Biochemist: The target is a ribosomal protein eL8/eL30/eS12/Gadd45 domain-containing protein from Bacillota.

Target: MTHCARSLQPIMNSKLNSAIGFAMKAGKLVSGDFSVEKTVRARKAKLALIDSEASDNTKDKYRSMCENAGIALIEVEELGRWIGKPGRMIAAATDEQFTTMIKRASAQE

Starting nanobody, numbered sequentially like the target: QLQLVESGGGLVQPGGSLRLSCEASGFTLEGYASGWYRQAPGKQRELVAFIMDEDFTGYADSVKGRFTISRDNAKNTVYLQMNSLRPEDTAIYYCATLVEEEDEPNPQSLYWGKGTPVTVSS

Folding the sequences together gives this model.
Amino acid sequence: MTHCARSLQPIMNSKLNSAIGFAMKAGKLVSGDFSVEKTVRARKAKLALIDSEASDNTKDKYRSMCENAGIALIEVEELGRWIGKPGRMIAAATDEQFTTMIKRASAQE
Amino acid sequence: QLQLVESGGGLVQPGGSLRLSCEASGFTLEGYASGWYRQAPGKQRELVAFIMDEDFTGYADSVKGRFTISRDNAKNTVYLQMNSLRPEDTAIYYCATLVEEEDEPNPQSLYWGKGTPVTVSS
């Protein structure tokens, strides 16, 4: 049981993780295998993000899917943490502005 | 103790401008993500703009080209310059920063200021 009074701390983090977190809170990311596949197939995905600990089979699946759709796939450490959904291995951005910000932050790291 | 205090809201005519300020205390804004949300009567809160540093800002489509977010690290303050205001911009504007709850891997959550009301009316 968590405590009734919680200590909140600002995220001391990279630009990449902050951009991902804000995109999620803005409703501009979808996550999970079903949602991401649906979004990519509907041509609404602008970028995909995959957890670096995803299995090789999962990575190969999404590499192929993203190549076919002409979108980038970026590996991210602890993706589930930064989108607030533990255990999620895959997400997709649906917004051009956040896609651009995430790509820039990724290239700088 | 983390605190966010918004100011600068008010009544303005369509086409007018306002500058909102959000002063932070209890932590230094530099190095943290922060932003502005708004909530119109009967609607859900929506992201308006965010800033991570000078090179990482973002905006809702509805305000692009009219609103500008900025930060003055020396004053520990985030600003929202709102130009060409429209009646549909009427809302309570909240400053927010992205935080984690203590010792939890997730979820991330937003910490909110008290809000500053903006009314755009002829």
């Amino acid at each position: 049981m968590t405590h009734c009074a919680r200590s909140l701390q600002p995220i001391m983090n990279s630009k990449l993780n902050s951009a991902i977190g804000f995109a999620m809170k803005a409703g501009k990311l979808v996550s999970g295998d079903f949602s991401v596949e649906k979004t990519v197939r509907a041509r609404k995905a602008k970028l995909a993000l995959i957890d670096s600990e995803a299995s090789d089979n999962t990575k190969d699946k999404y590499r192929s899917m993203c190549e076919n759709a002409g979108i980038a796939l970026i590996e991210v450490e602890e993706l589930g943490r930064w989108i607030g959904k533990p255990g999620r291995m895959i997400a997709a951005a649906t917004d051009e502005q956040f896609t651009t910000m995430i790509k820039r932050a990724s290239a700088q790291e | 103790q983390l605190q966010l205090v918004e100011s600068g809201g008010g009544l303005v005519q369509p086409g007018g401008s306002l500058r909102l300020s959000c002063e932070a205390s209890g932590f230094t804004l530099e190095g943290y993500a922060s932003g502005w949300y708004r909530q119109a009567p009967g609607k859900q809160r929506e992201l308006v703009a965010f800033i991570m540093d000078e090179d990482f800002t973002g905006y809702a489509d509805s305000v692009k080209g009219r609103f500008t977010i900025s930060r003055d690290n020396a004053k520990n303050t985030v600003y929202l310059q709102m130009n060409s205001l429209r009646p549909e911009d009427t809302a309570i504007y909240y400053c927010a920063t992205l935080v984690e709850e203590e010792d939890e891997p997730n979820p991330q959550s937003l910490y909110w200021g008290k809000g500053t009301p903006v009314t755009v009316s002829s």

Structural biologist: All structures and effects on binding here are computed predictions, not measurements.

Biochemist: The first mutant has E102N and L110I, in CDR3. Glu102 rests on target Ser7, and Leu110 on target Phe22 and Lys25. Is the pair likely to harm binding?

Structural biologist: No, it is predicted neutral, so the start remains the running best. Asn102 hydrogen-bonds to target Ser7 and Gln9, while Ile110 loses Phe22, perhaps an even trade.

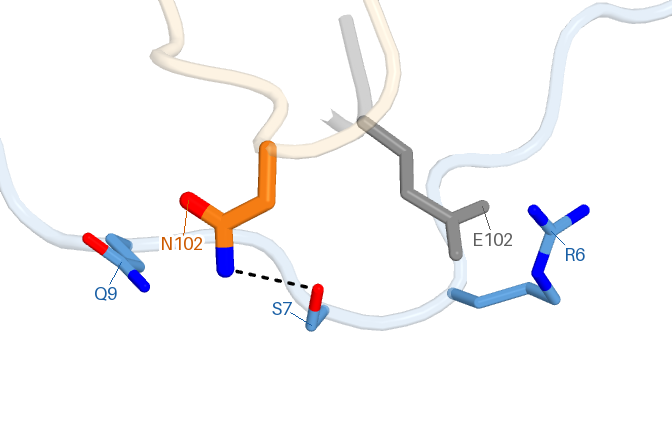
E102N beside target Arg6, Ser7 and Gln9, with the old side chain gray, the new orange and target residues blue. These views use one predicted model apiece and draw its polar contacts as dashes; the text goes by what most predictions agree on, which may be fewer bonds.

Biochemist: In CDR3, Glu100 contacts target Gln9 and Ile11 and salt-bridges Arg81; Glu101 touches target Leu8. Will the E100V, E101Y mutant bind worse?

Structural biologist: No, better by prediction, and it becomes the running best. Val100 meets target Ile11, Asn13 and Trp82, shifting its backbone hydrogen bond from Gln9 to Ile11. Tyr101 lies along target Leu8, Gln9 and Pro10. Added nonpolar contact may outweigh the lost salt bridge.

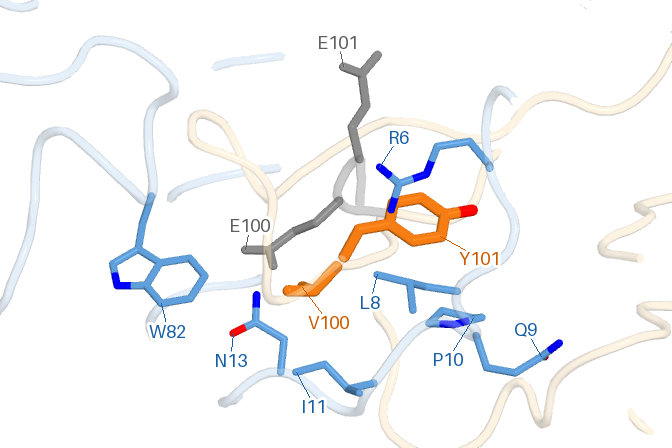
E100V and E101Y with target Leu8, Pro10, Ile11 and Trp82.

Biochemist: Ser34 in CDR1 grazes target Phe22; Phe50 in CDR2 sits against target Phe22, Phe98 and Met101. Rate S34N with F50R: helps, hurts or neutral?

Structural biologist: Hurts badly, in the prediction. No reliable bound arrangement emerges, possibly because a charge suits that hydrophobic patch poorly.

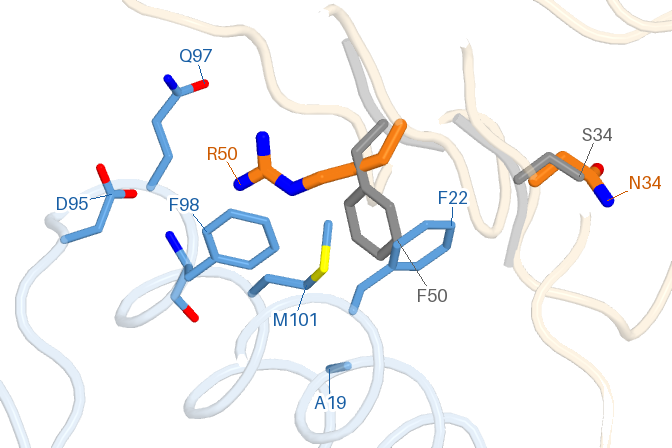
F50R and S34N with target Phe22, Phe98 and Met101.

Biochemist: The backbone of Tyr59 in CDR2 bonds to target Gln97, and Tyr101 covers target Leu8 through Pro10. Is Y59S with Y101G likely to be harmful?

Structural biologist: Yes, predicted harmful. Ser59 keeps the bond, but Gly101 only brushes Leu8, and binder Val100 loses its backbone bond. Glycine may loosen the loop.

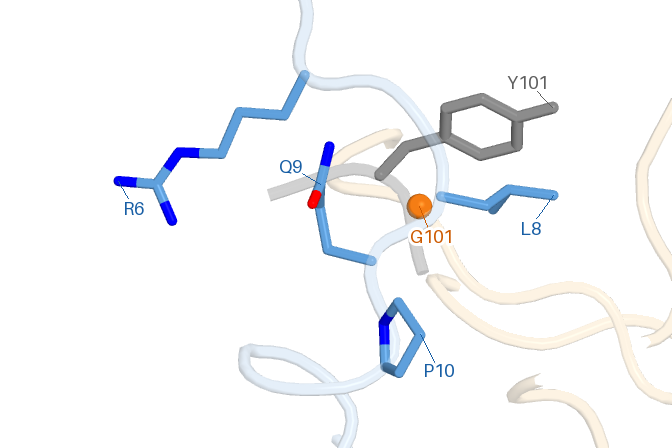
Y101G with target Leu8, Gln9 and Pro10.

Biochemist: Ala33 in CDR1 touches target Phe22. Is the A33V mutant going to bind worse?

Structural biologist: No, it is predicted far better and becomes the running best. Val33 reaches target Ser18, Ala19, Phe22 and Met101, and its backbone bonds to Ser18. Two extra methyl groups probably fill space between the target's helices.

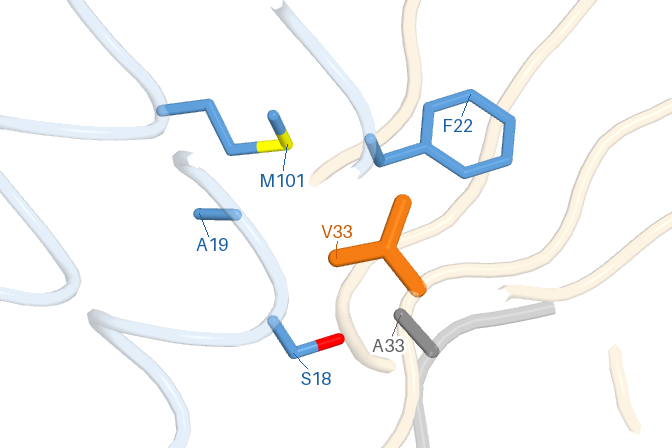
A33V with target Ser18, Ala19, Phe22 and Met101.

Biochemist: Ser34 skims target Phe22, and Gly58 in CDR2 skims target Gln97. How do you rate S34T with G58R?

Structural biologist: It is predicted to hurt. Thr34 stays marginal, while Arg58 lies against Gln97. The contacts offer no clear cause.

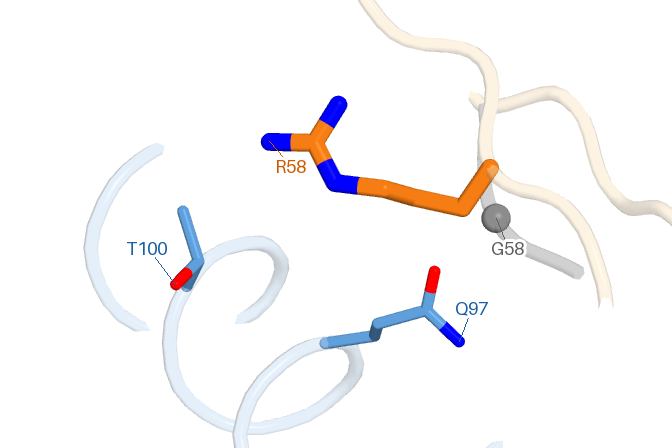
G58R with target Gln97 and Thr100.

Biochemist: Leu98 in CDR3 rests on target Gly21. Is L98H likely to harm binding?

Structural biologist: Yes, harm is expected, although His98 keeps Gly21, touches target Ser18 and hydrogen-bonds to Asn13. A polar ring may fit this helix face less well than leucine.

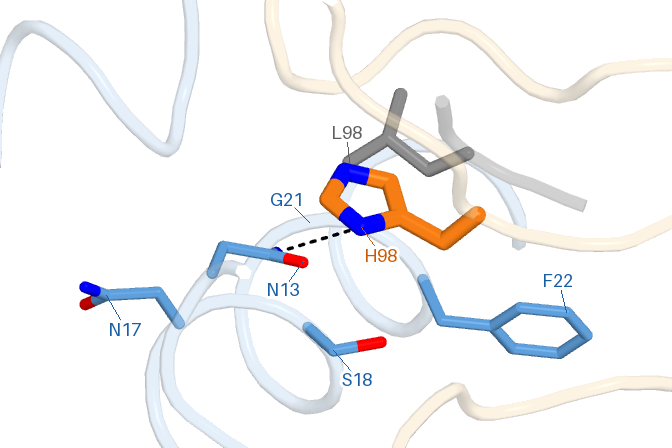
L98H with target Asn13, Ser18 and Gly21.

Biochemist: Gly35 in CDR1 hardly reaches target Phe22; the backbone of CDR3's Gln108 bonds to target Lys25. Will G35L with Q108F bind worse?

Structural biologist: Yes, far worse as modelled. Leu35 meets Phe22 and Phe108 spreads over target Asn17, Ser18 and Trp82, but binder Val33 loses target Ser18 and Met101. The added bulk may shift the fit.

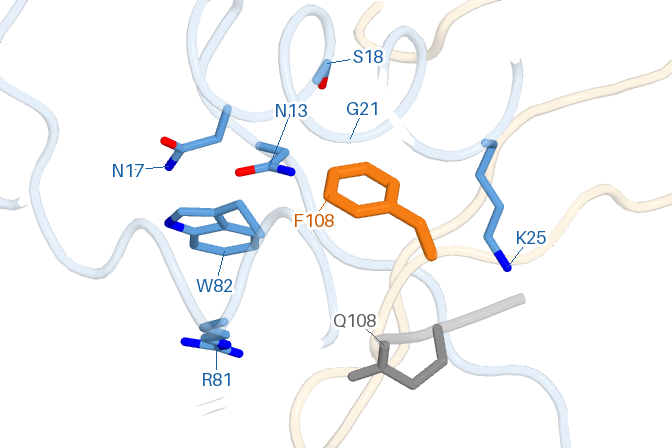
Q108F with target Asn17, Ser18, Lys25 and Trp82.

Biochemist: Tyr32 in CDR1 touches target Met12; Met52 in CDR2 touches target Met101 and Arg104. Does Y32H with M52E help, hurt or neither?

Structural biologist: Neither, by prediction, so it is not kept. His32 makes little contact, while Glu52 keeps Met101 and forms a salt bridge with Arg104, which may compensate.

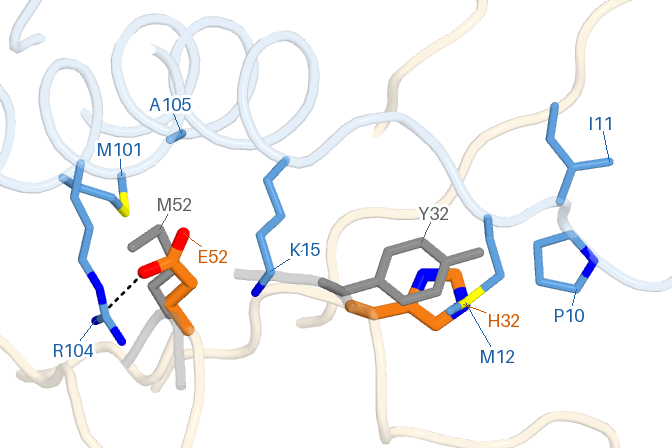
M52E and Y32H with target Met12, Met101 and Arg104.

Biochemist: Ser34 brushes target Phe22, and CDR3's Asp103 salt-bridges target Arg6. Is S34Q with D103Q likely to be harmful?

Structural biologist: No, predicted neutral, and the running best stands. Gln34 stays peripheral and Gln103 has no lasting contact, suggesting that this salt bridge matters little.

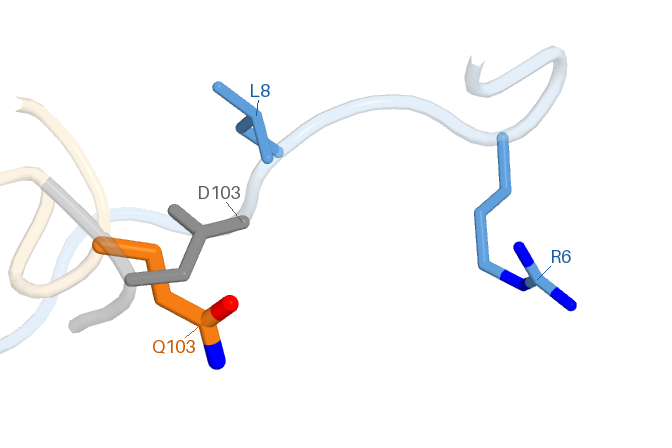
D103Q with target Arg6 and Leu8.

Biochemist: Asp53 in CDR2 forms a salt bridge with target Lys15. Will D53W bind worse?

Structural biologist: No, about equally as computed, so Asp53 stays. Trp53 leans on target Lys15 and Ser18 and hydrogen-bonds to the target's Gln108, plausibly making up for the charge pair.

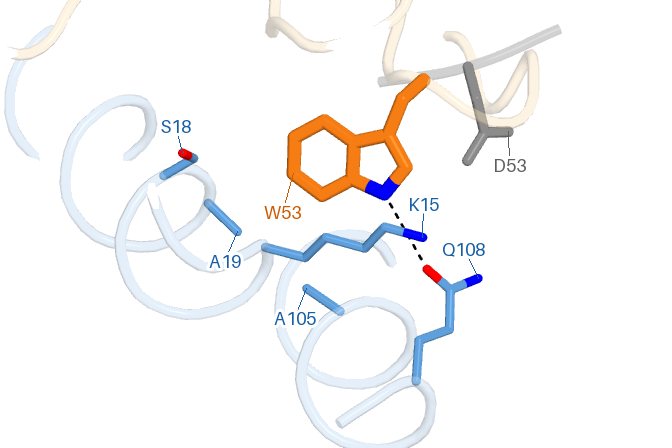
D53W with target Lys15, Ser18 and Gln108.

Biochemist: Gly58 grazes target Gln97, and Tyr101 now touches target Arg6 and Pro10. Your rating for G58V with Y101R?

Structural biologist: A large predicted loss. Val58 presses on target Gln97 and Phe98, Arg101 meets target Leu8, and binder Phe50 loses Gln97. Crowding at position 58 is possible, but neither replacement is isolated.

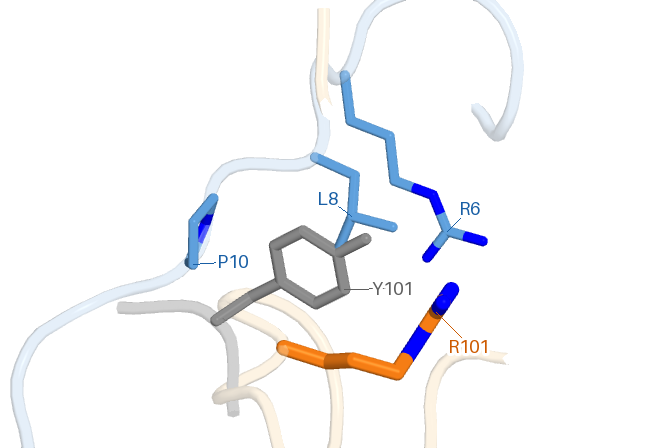
Y101R with target Arg6, Leu8 and Pro10.

Biochemist: Tyr59 hydrogen-bonds to target Gln97. Is Y59T likely to harm binding?

Structural biologist: No, it is predicted neutral and not carried forward. Thr59 keeps the bond, which uses the backbone, so the ring seems dispensable.

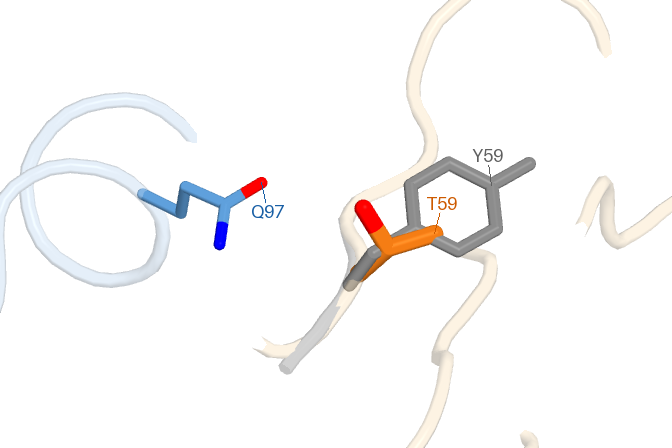
Y59T with target Gln97.

Biochemist: In CDR2, Phe56 covers target Thr100, Met101 and Arg104, while Thr57 skims target Gln97. Will F56Y with T57I bind worse?

Structural biologist: Yes, worse by prediction. Tyr56 keeps the same partners, Ile57 has no stable contact, and binder Met52 loses Arg104. Which replacement is responsible is unclear.

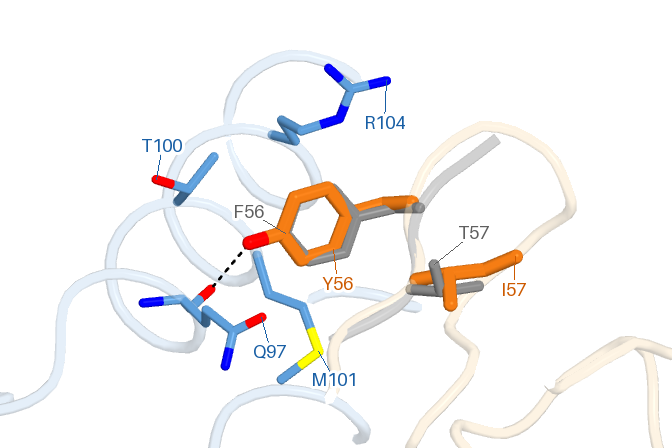
F56Y and T57I with target Gln97, Thr100, Met101 and Arg104.

Biochemist: Val33 nestles among target Ser18, Ala19, Phe22 and Met101, and binder Gln108 bonds to target Lys25. Rate V33R with Q108W.

Structural biologist: It hurts greatly in the prediction, with no dependable placement on the target. Arginine is probably too long and charged for valine's niche, though tryptophan may contribute.

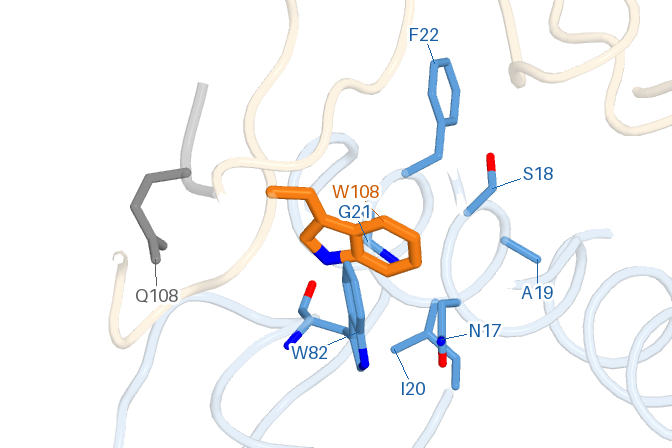
Q108W, laid onto the earlier design's pose, with target Asn17, Gly21 and Trp82.

Biochemist: Ser34 grazes target Phe22, while Phe50 contacts target Phe22, Gln97, Phe98 and Met101. Is S34F with F50A likely to be harmful?

Structural biologist: Yes, predicted very harmful. Ala50 loses Gln97 and Met101, probably leaving a gap that Phe34, still peripheral, cannot fill.

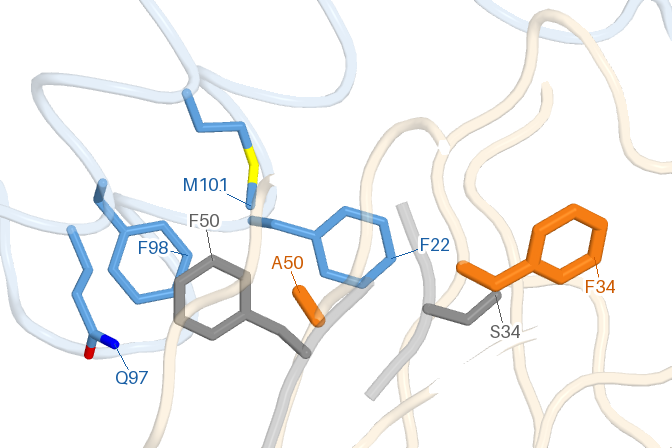
F50A and S34F with target Phe22, Gln97, Phe98 and Met101.

Biochemist: Tyr32 touches target Met12, and Phe50 sits on that same patch. Will Y32L with F50S bind worse?

Structural biologist: Yes, far worse as modelled. Leu32 makes only faint contact and Ser50 retains just target Phe22. Serine seems too small and polar here.

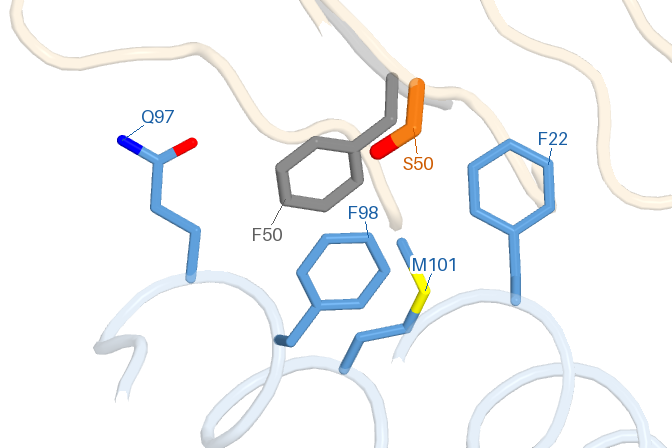
F50S with target Phe22, Phe98 and Met101.

Biochemist: With Phe50 on that patch and Gly58 just reaching target Gln97, does F50L with G58Q help, hurt or neither?

Structural biologist: It is predicted to hurt severely. Leu50 keeps target Phe98 and Met101 but loses Phe22. Gln58 bonds to Gln97's backbone, while binder Tyr59 loses its bond. Both the missing ring and bulk at 58 could matter.

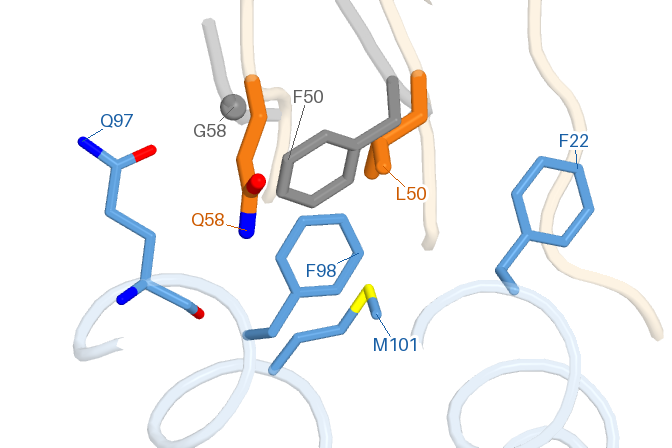
F50L and G58Q with target Phe22, Gln97, Phe98 and Met101.

Biochemist: Phe56 lies on target Thr100, Met101 and Arg104, and Tyr101 on target Arg6 and Pro10. Is F56N with Y101R likely to be harmful?

Structural biologist: No, predicted beneficial, and it becomes the running best. Asn56 and the backbone of binder Asp55 hydrogen-bond to Arg104, while Arg101 only brushes target Arg81. Polar partners may suit Arg104, though the credit belongs to the pair.

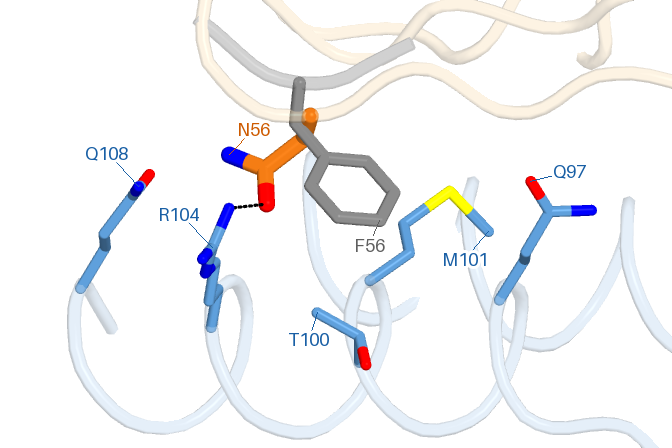
F56N with target Thr100, Met101 and Arg104.

Biochemist: Which design is best overall?

Structural biologist: That one, carrying A33V, F56N, E100V and E101R relative to the start. It is predicted to bind far better, with a confidently modelled interface.

Its sequence: QLQLVESGGGLVQPGGSLRLSCEASGFTLEGYVSGWYRQAPGKQRELVAFIMDEDNTGYADSVKGRFTISRDNAKNTVYLQMNSLRPEDTAIYYCATLVVREDEPNPQSLYWGKGTPVTVSS

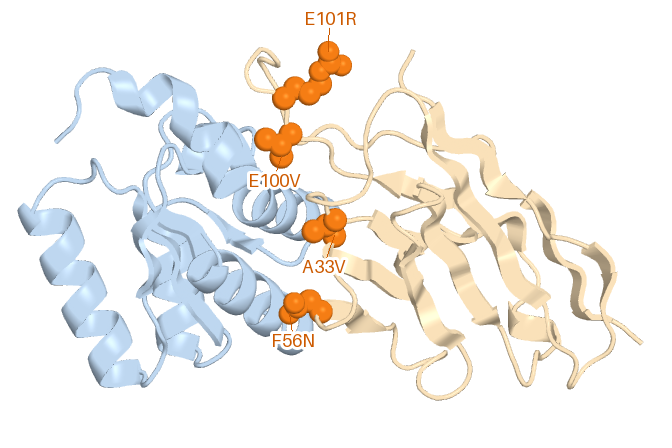
The final complex, target pale blue and binder pale orange, with side chains that differ from the start as orange spheres.

Biochemist: What does this target want from a binder?

Structural biologist: The predictions favor hydrophobic cover for target Phe22, Phe98 and Met101: a compact valine at binder position 33, the clearest single gain, and phenylalanine at 50. They favor leucine over histidine at binder 98 and, from paired replacements, valine at 100 against target Trp82 and a hydrogen-bonding asparagine at 56 beside target Arg104. Binder positions 53, 59 and 103 appear more tolerant.

They disfavor replacing binder Phe50, enlarging Gly58, or adding large side chains at 33 or 35 together with 108, although each of these warnings rests on mutants with two replacements.